# Self-study: an antibody Fv against coenzyme PQQ synthesis D

Target, coenzyme PQQ synthesis D from Paenibacillus (possibly one domain of it): MKYARNVFIQTRILNDKTYAVKNNDVYLLDEVAYKIWSLLDGERTVDEVATAIAEEYKADKETVLGDVNEFIQELKDVDFIEVV

Starting design, an antibody Fv: VH: EVQLVESGGGVVQPGRSLRLSCAASGFTFSSYAMHWVRQAPGKGLEWVAVILYSGLRKYYADSVKGRFTISRDNSKSTLYLQMNNLRAEDTAVYYCARLYFYYDSSTGTTSYRLDYWGQGTLVTVSS VL: QSVLTQPPSVSAAPGQKVTISCSGSSSNPLSPSVSWYQQLPGTAPKLLIYDVNKRPSGIPDRFSGSKSGTSATLGITGLQTGDEADYYCGTRGLLASTLVFGGGTKLTVL

Here is the predicted structure of the unmutated complex.
């Protein structure tokens, strides 16, 4: 399944921290969360996102897939992403 | 049987360091995110930190950011909390807890809970 | 500073019913789920209710949960002296898989 960031979510960098902004609400993205967020452009499956992150960090694919799935669910709960 | 056993607590002076461990057994450790939760004497529960499955994603309460580091060794089924520059307000029983997370796509529901807790280890920071 | 609000204490006689409230806010609306934890004196917390209203195996049906808007309620019927404990609500923080607890409610059974 492929996901894309909703167009109304802005990304801001302030004091070397990355935020996703929805209306007046500001949500901090840590380094790994930001990299996952950046890959959610409608062109990649969840598995492909997990593969890219696992390769970058030299981490086990299956545990990274778990991290990515949980983050995807967090983003869906706050309406930050949509299914493509 | 799921078991979580904390160790490494003790009495230390302010500014010193301690490392806590949580030994996990009875489940596939790498399939669960893990939390530290603390409780000061006579006070409520305070969430401290979480580490996700791979160890890449970690989050901390504001009260401990920059001083505490959570880590895990999936090959040893062990969770750690490195506590540096300890303060009196860090005095607490420290619990490790397992996060159950499940998303049911058929109902659109999410399950998110600390389903198993250790018995805790006491850290006392005093002069 | 997003703290879930619980009454500091409640009390009732054996056999009675009590409810314990947990109020969220716009910054923490108790979504997607709410859990309740029981802490008996001198022991670690244990999961009592999950996903708003579900009981783990071994928890009697005297314990119930509900949620309306940004507020959740734990209900306990047929109170027993062994129910004297601290009760905490908990929910996921917004983004980053963090956790937030209420301040806790001490239940006294008189």
């Amino acid at each position: 399944m492929k996901y894309a960031r909703n167009v109304f979510i802005q990304t801001r960098i302030l004091n070397d921290k990355t935020y996703a902004v929805k209306n007046n609400d500001v949500y901090l993205l840590d380094e790994v969360a930001y990299k996952i967020w950046s890959l959610l452009d409608g062109e990649r499956t969840v598995d492909e996102v997990a593969t890219a992150i696992a390769e970058e960090y030299k981490a086990d694919k299956e545990t990274v897939l778990g991290d990515v799935n949980e983050f995807i669910q967090e983003l869906k709960d706050v309406d930050f992403i949509e299914v493509v | 049987e799921v078991q979580l056993v904390e160790s490494g607590g003790g009495v230390v002076q302010p500014g010193r360091s301690l490392r806590l461990s949580c030994a996990a057994s009875g489940f596939t450790f790498s399939s669960y995110a893990m939390h530290w939760v603390r409780q000061a004497p006579g006070k409520g529960l305070e969430w401290v930190a979480v580490i996700l499955y791979s160890g890449l994603r970690k989050y901390y309460a504001d009260s401990v950011k920059g001083r505490f580091t959570i880590s895990r060794d999936n090959s040893k089924s062990t969770l750690y909390l490195q506590m540096n520059n300890l303060r009196a307000e860090d005095t607490a029983v420290y619990y490790c807890a397992r996060l159950y997370f499940y998303y049911d796509s058929s109902t659109g529901t999410t399950s998110y809970r600390l389903d198993y807790w250790g018995q805790g280890t006491l850290v006392t920071v005093s002069s | 500073q997003s703290v879930l609000t619980q009454p500091p204490s409640v009390s009732a006689a054996p056999g009675q019913k009590v409810t314990i409230s947990c109020s969220g806010s716009s910054s923490n609306p108790l979504s997607p789920s709410v859990s309740w934890y029981q802490q008996l004196p001198g022991t670690a917390p244990k999961l009592l209710i999950y996903d708003v209203n579900k009981r783990p195996s071994g928890i009697p049906d005297r314990f119930s949960g509900s949620k309306s808007g940004t507020s959740a309620t734990l209900g306990i019927t047929g109170l027993q002296t062994g129910d004297e404990a601290d009760y905490y609500c908990g929910t996921r923080g917004l983004l980053a898989s963090t956790l937030v607890f209420g301040g806790g409610t001490k239940l006294t059974v008189l």

## The site

Numbering runs sequentially along each chain, not by an antibody scheme. Binder residues carry the prefix H: (heavy chain) or L: (light chain); residues without a prefix belong to the target.

The epitope is mostly helical. One stretch, T63 to D77, is rich in acids: D67, E70, E74 and D77. Nearby lies a nonpolar patch with V32 and Y57, and D30 sits in a loop. In the starting model, CDR-H2 covers T63 to E70 and the nonpolar patch, CDR-H3 reaches E70, Q73 and K76, and CDR-L3 touches Y27, E74 and D77.

All structures and binding outcomes here come from computation; none was measured. Each mutant is compared with the working design, the best one so far.

## CDR-H2 over the helix and the nonpolar patch

Residue 54 is in CDR-H2. How does the mutant H:S54R compare with the working design?

Prediction: predicted affinity decreases, and the working design stays. H:S54 packs against T63 and V64 and hydrogen-bonds to D67 through both backbone and side chain. The mutant has no reliable modelled pose, so its contacts cannot be read. Arginine's charge might seem to suit D67; its size is probably the problem.

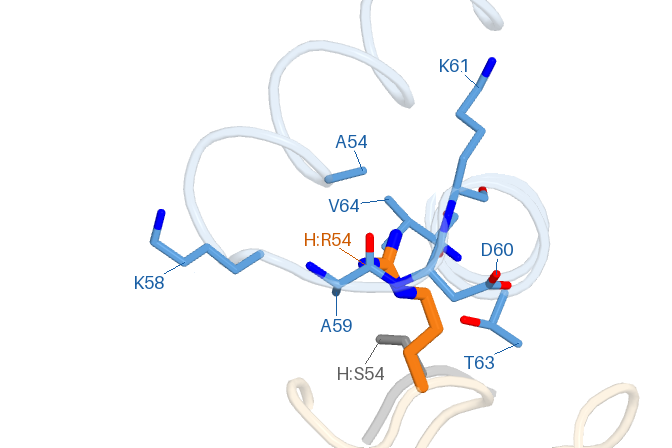
H:S54R laid onto the earlier design's pose near T63 and V64, with the old side chain gray, the new one orange and target residues blue. In every panel, a dashed line is a polar contact in that particular model; some don't hold up in repeat predictions, and the text doesn't count them.

Two positions along, what does the substitution H:L56S do?

Prediction: the mutant is inferior by the score and is not kept. H:L56 packs on V32 and Y57. No dependable pose is available for the serine version, but a small polar side chain likely offers this nonpolar patch less than leucine does.

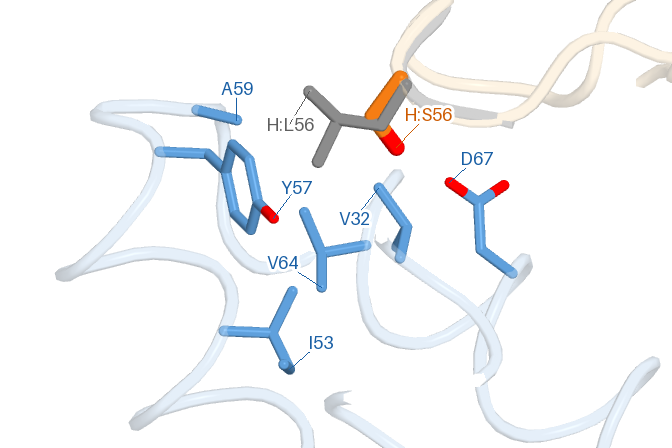
H:L56S laid onto the earlier design's pose, with V32, Y57 and A59 among the target residues drawn.

## CDR-H3 beside the acids

Residue 112 lies in CDR-H3. What happens with H:Y112R?

Prediction: predicted binding is greatly improved, and H:R112 joins the working design. The tyrosine makes only slight contact with E70, whereas the arginine forms a salt bridge with D77. A positive charge probably suits this acidic stretch better than a neutral ring.

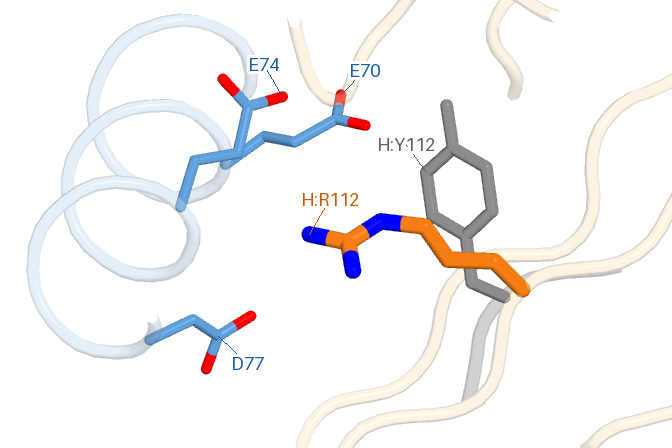
H:Y112R with target residues E70, E74 and D77.

## CDR-H2 again, facing D67 and E70

With H:R112 in place, how does H:S54N fare?

Prediction: predicted affinity decreases sharply, so serine remains. It still packs on T63 and V64 and holds D67 by two hydrogen bonds. The asparagine mutant's pose is too uncertain to interpret. Asparagine is polar too, so its extra bulk may be what counts.

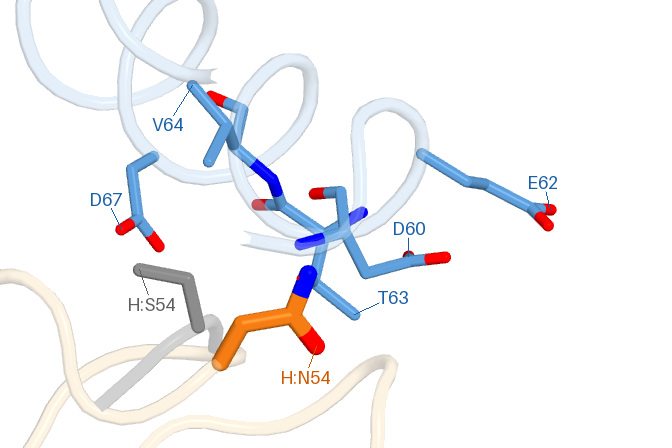
H:S54N laid onto the earlier design's pose, with T63, V64 and D67 among the target residues drawn.

Residue 52 is also in CDR-H2. What does H:L52K do?

Prediction: the mutant is far superior by the score and becomes the working design. H:L52 only grazes D67 and E70; H:K52 packs on E70 and forms salt bridges with E70 and E74. Elsewhere, H:R57 exchanges its salt bridge with E74 for one with D30, and H:T110 gains a hydrogen bond to D77. The likely reason is lysine's charge, opposite to that of the nearby acids.

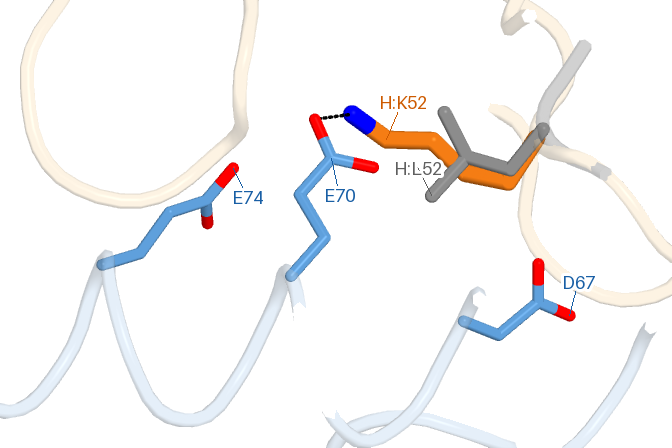
H:L52K with target residues D67, E70 and E74.

## CDR-H3 over E70 and Q73

Residue 101 is in CDR-H3. How does H:F101W compare?

Prediction: predicted binding is essentially unchanged, and phenylalanine is retained. Both side chains pack on E70 and Q73. The larger aromatic ring apparently does the same job.

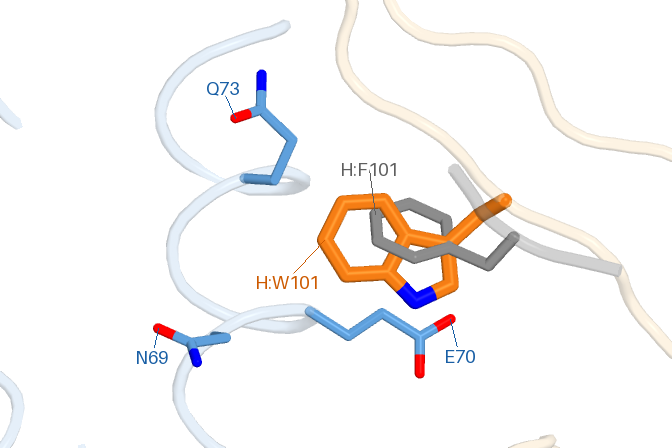
H:F101W with target residues N69, E70 and Q73.

## CDR-H2 with lysine at 52

H:S54N comes up again, now alongside H:K52 and H:R112. What is the result?

Prediction: predicted binding is again strongly reduced, and the substitution is dropped. This time the pose can be read. Asparagine keeps the packing on T63 and V64 but loses both hydrogen bonds to D67, and the backbone hydrogen bond from H:Y53 to D67 goes too. H:R57 leaves D30 for D67 and E74. Those new salt bridges do not make up the difference; asparagine's greater size may disturb the fit.

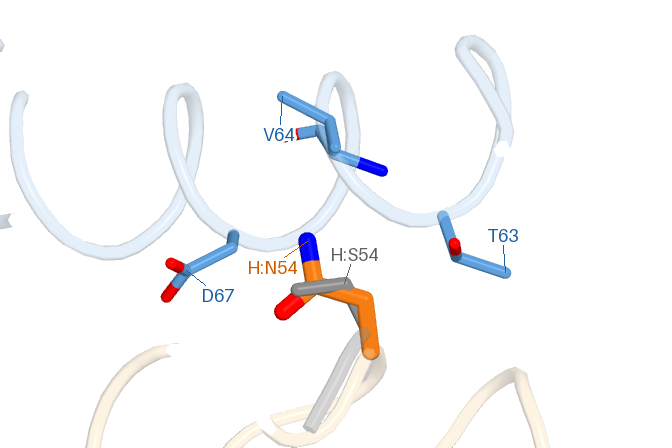
H:S54N with target residues T63, V64 and D67.

What if leucine 56 becomes acidic, as H:L56E?

Prediction: the score places this mutant below the working design, which stands. Leucine packs on V32, Y57 and A59; glutamate keeps the first two and loses A59, while L:A96 gains packing on E74. A charged group is probably a poor match for the nonpolar patch.

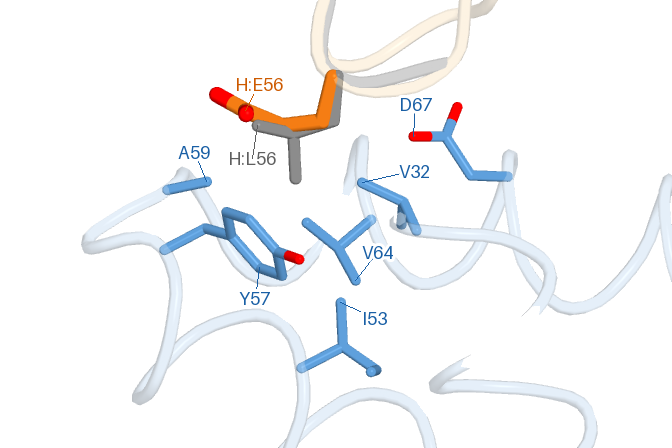
H:L56E with V32, Y57 and A59 among the target residues drawn.

Next to serine 54, what does H:Y53F change?

Prediction: very little; predicted affinity holds steady, and tyrosine stays. The packing moves from G66, D67 and E70 to T63 and G66, while the backbone hydrogen bond to D67 persists. H:T110 loses its hydrogen bond to D77. Tyrosine's hydroxyl seems to add little here.

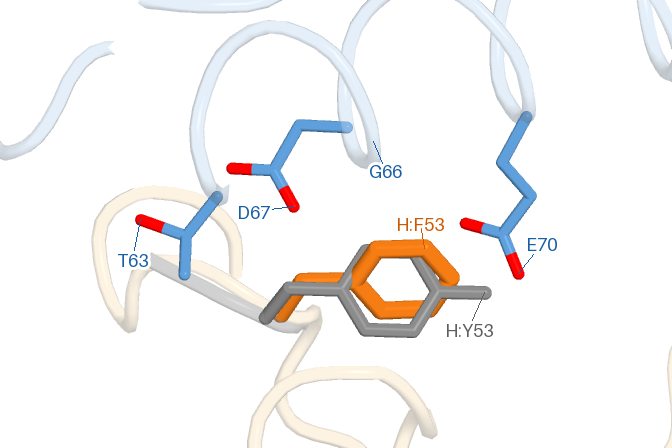
H:Y53F with target residues T63, G66, D67 and E70.

How does a nonpolar side chain do at position 54, in H:S54L?

Prediction: the mutant is far inferior by the score, and serine is kept. Serine packs on T63 and V64 and bonds twice with D67. The leucine mutant lacks a confident model, so what replaces those contacts is unknown. Leucine is bulkier and cannot hydrogen-bond through its side chain, which plausibly explains the drop.

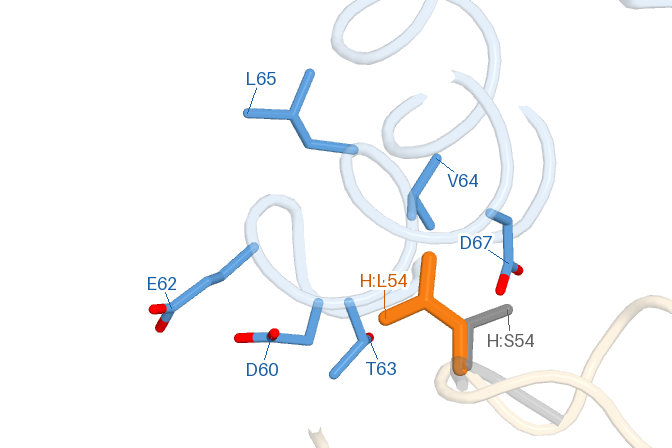
H:S54L laid onto the earlier design's pose, with T63, V64 and D67 among the target residues drawn.

## CDR-H3 at position 101 once more

Histidine is aromatic but more polar than phenylalanine. What does H:F101H do?

Prediction: there is no real change in predicted binding, and the working design keeps phenylalanine. Packing on E70 and Q73 is the same before and after. An aromatic ring of either kind seems to serve.

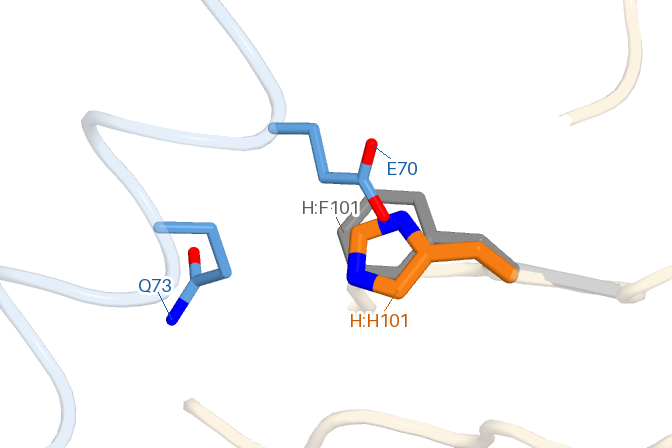
H:F101H with target residues E70 and Q73.

## CDR-H2, from the nonpolar patch to the acids

H:L56S returns, now with H:K52 and H:R112 present. How does it compare?

Prediction: predicted affinity falls by a large margin, and leucine stays. It packs on V32, Y57 and A59, while the serine mutant again has no pose worth reading. The loss of nonpolar bulk is the likely cause.

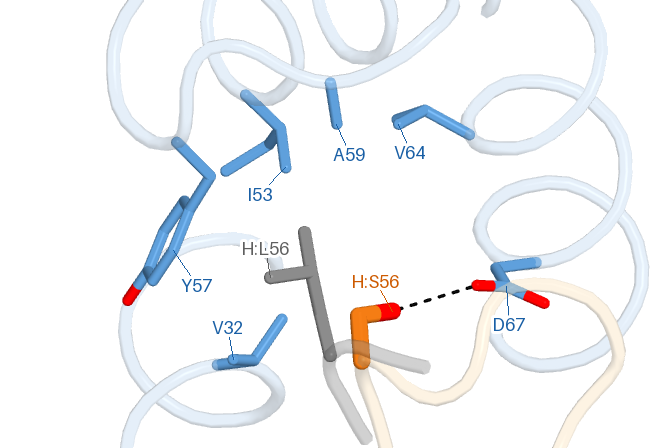
H:L56S with V32, Y57 and A59 among the target residues drawn.

Would the other common positive side chain do at position 52, as H:K52R?

Prediction: predicted binding is reduced, so lysine is kept. It packs on E70 and pairs with E70 and E74; arginine keeps only the salt bridge with E70. H:R57 also loses its packing on D30. Since both side chains are positive, charge alone does not explain the result; the difference in size and shape may matter.

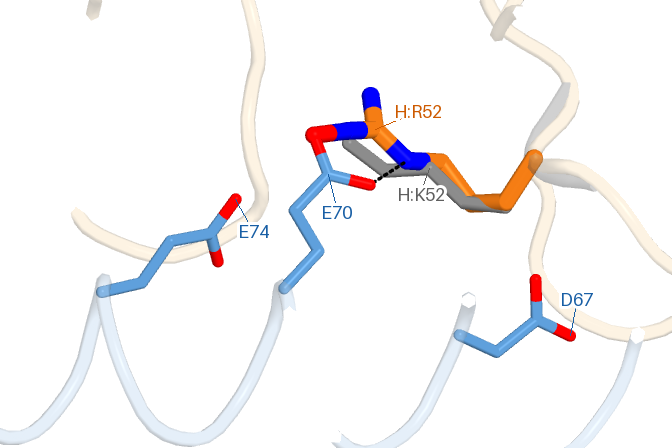
H:K52R with target residues D67, E70 and E74.

And a positive charge at position 53, as H:Y53R?

Prediction: the mutant is superior by the score, a clear gain, and H:R53 is carried forward. Tyrosine packs on G66, D67 and E70. Arginine packs on T63, G66 and D67, adds salt bridges with D67 and E70, and hydrogen-bonds to the backbone of G66. The backbone hydrogen bond to D67 remains, though H:K52 loses packing on E70 and H:R57 on D30. Opposite charges probably account for the gain.

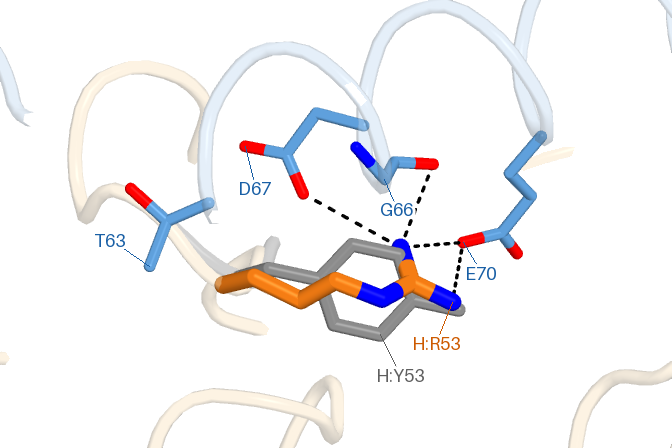
H:Y53R with target residues T63, G66, D67 and E70.

With H:R53 beside it, what does removing the side chain at 54 do, in H:S54G?

Prediction: predicted affinity drops steeply, and serine remains. Its packing and both hydrogen bonds to D67 give way to a faint touch on T63 and D67. H:R53 loses its packing on T63 and its hydrogen bonds to G66 and D67. New packing by H:K52 on E70 and by H:R57 on A33 and D67 does not compensate. Glycine probably offers too little here, having no side chain to pack or bond.

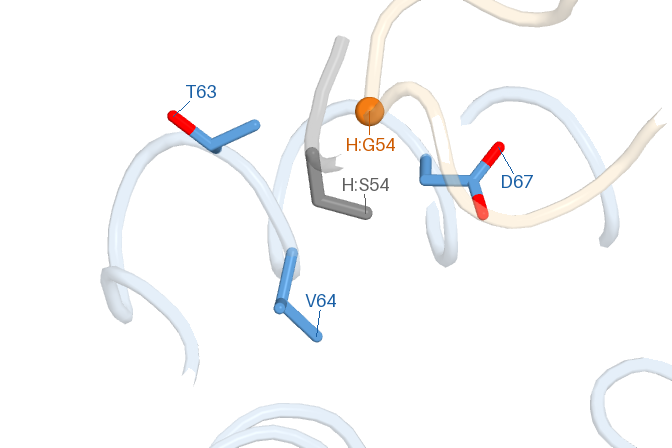
H:S54G with target residues T63, V64 and D67.

## The final design

The best design overall is the start carrying H:L52K/Y53R/Y112R. Its predicted binding is far better than the start's, and its modelled interface is confident.

Final design: VH: EVQLVESGGGVVQPGRSLRLSCAASGFTFSSYAMHWVRQAPGKGLEWVAVIKRSGLRKYYADSVKGRFTISRDNSKSTLYLQMNNLRAEDTAVYYCARLYFYYDSSTGTTSRRLDYWGQGTLVTVSS VL: QSVLTQPPSVSAAPGQKVTISCSGSSSNPLSPSVSWYQQLPGTAPKLLIYDVNKRPSGIPDRFSGSKSGTSATLGITGLQTGDEADYYCGTRGLLASTLVFGGGTKLTVL

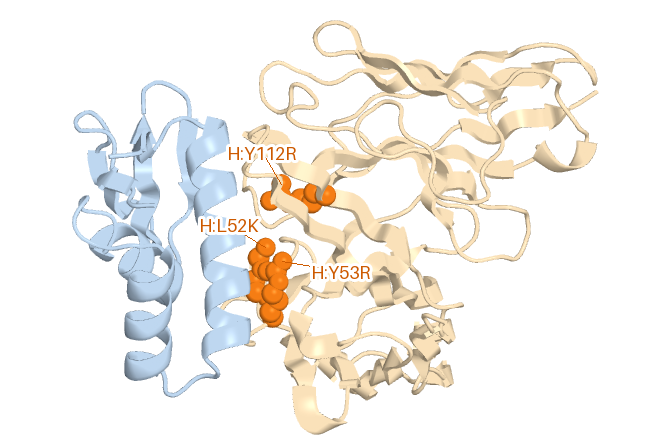
The whole final complex, with the target pale blue, the binder pale orange and the side chains that differ from the start as orange spheres.

## What this target wants from a binder

The predictions favor positive side chains facing the acidic helix. In the final model, H:K52 and H:R112 each pair with E70 and E74, and H:R53 pairs with D67 and E70. Charge is not the whole story: lysine is favored over arginine at 52, and arginine at 54 is unfavorable.

Position 54 calls for serine, small yet able to pack on T63 and V64 and to hydrogen-bond with D67. Arginine, asparagine, leucine and glycine all score worse there, so both added bulk and a missing side chain are best avoided. Position 56 calls for a nonpolar side chain against V32, Y57 and A59; serine and glutamate both fare worse. Position 101 accepts phenylalanine, tryptophan or histidine about equally, which suggests an aromatic ring is enough, though nothing else was tried.

Other contacts in the final model were never tested by substitution: H:R57 and H:Y59 with D30, H:Y103 with K76, and L:R92 with D77. They look worth keeping. One caution is H:K65, which sits close to the target's K17; like charges repel, so more positive charge there is probably unwise. Whether any of these designs really binds remains unknown.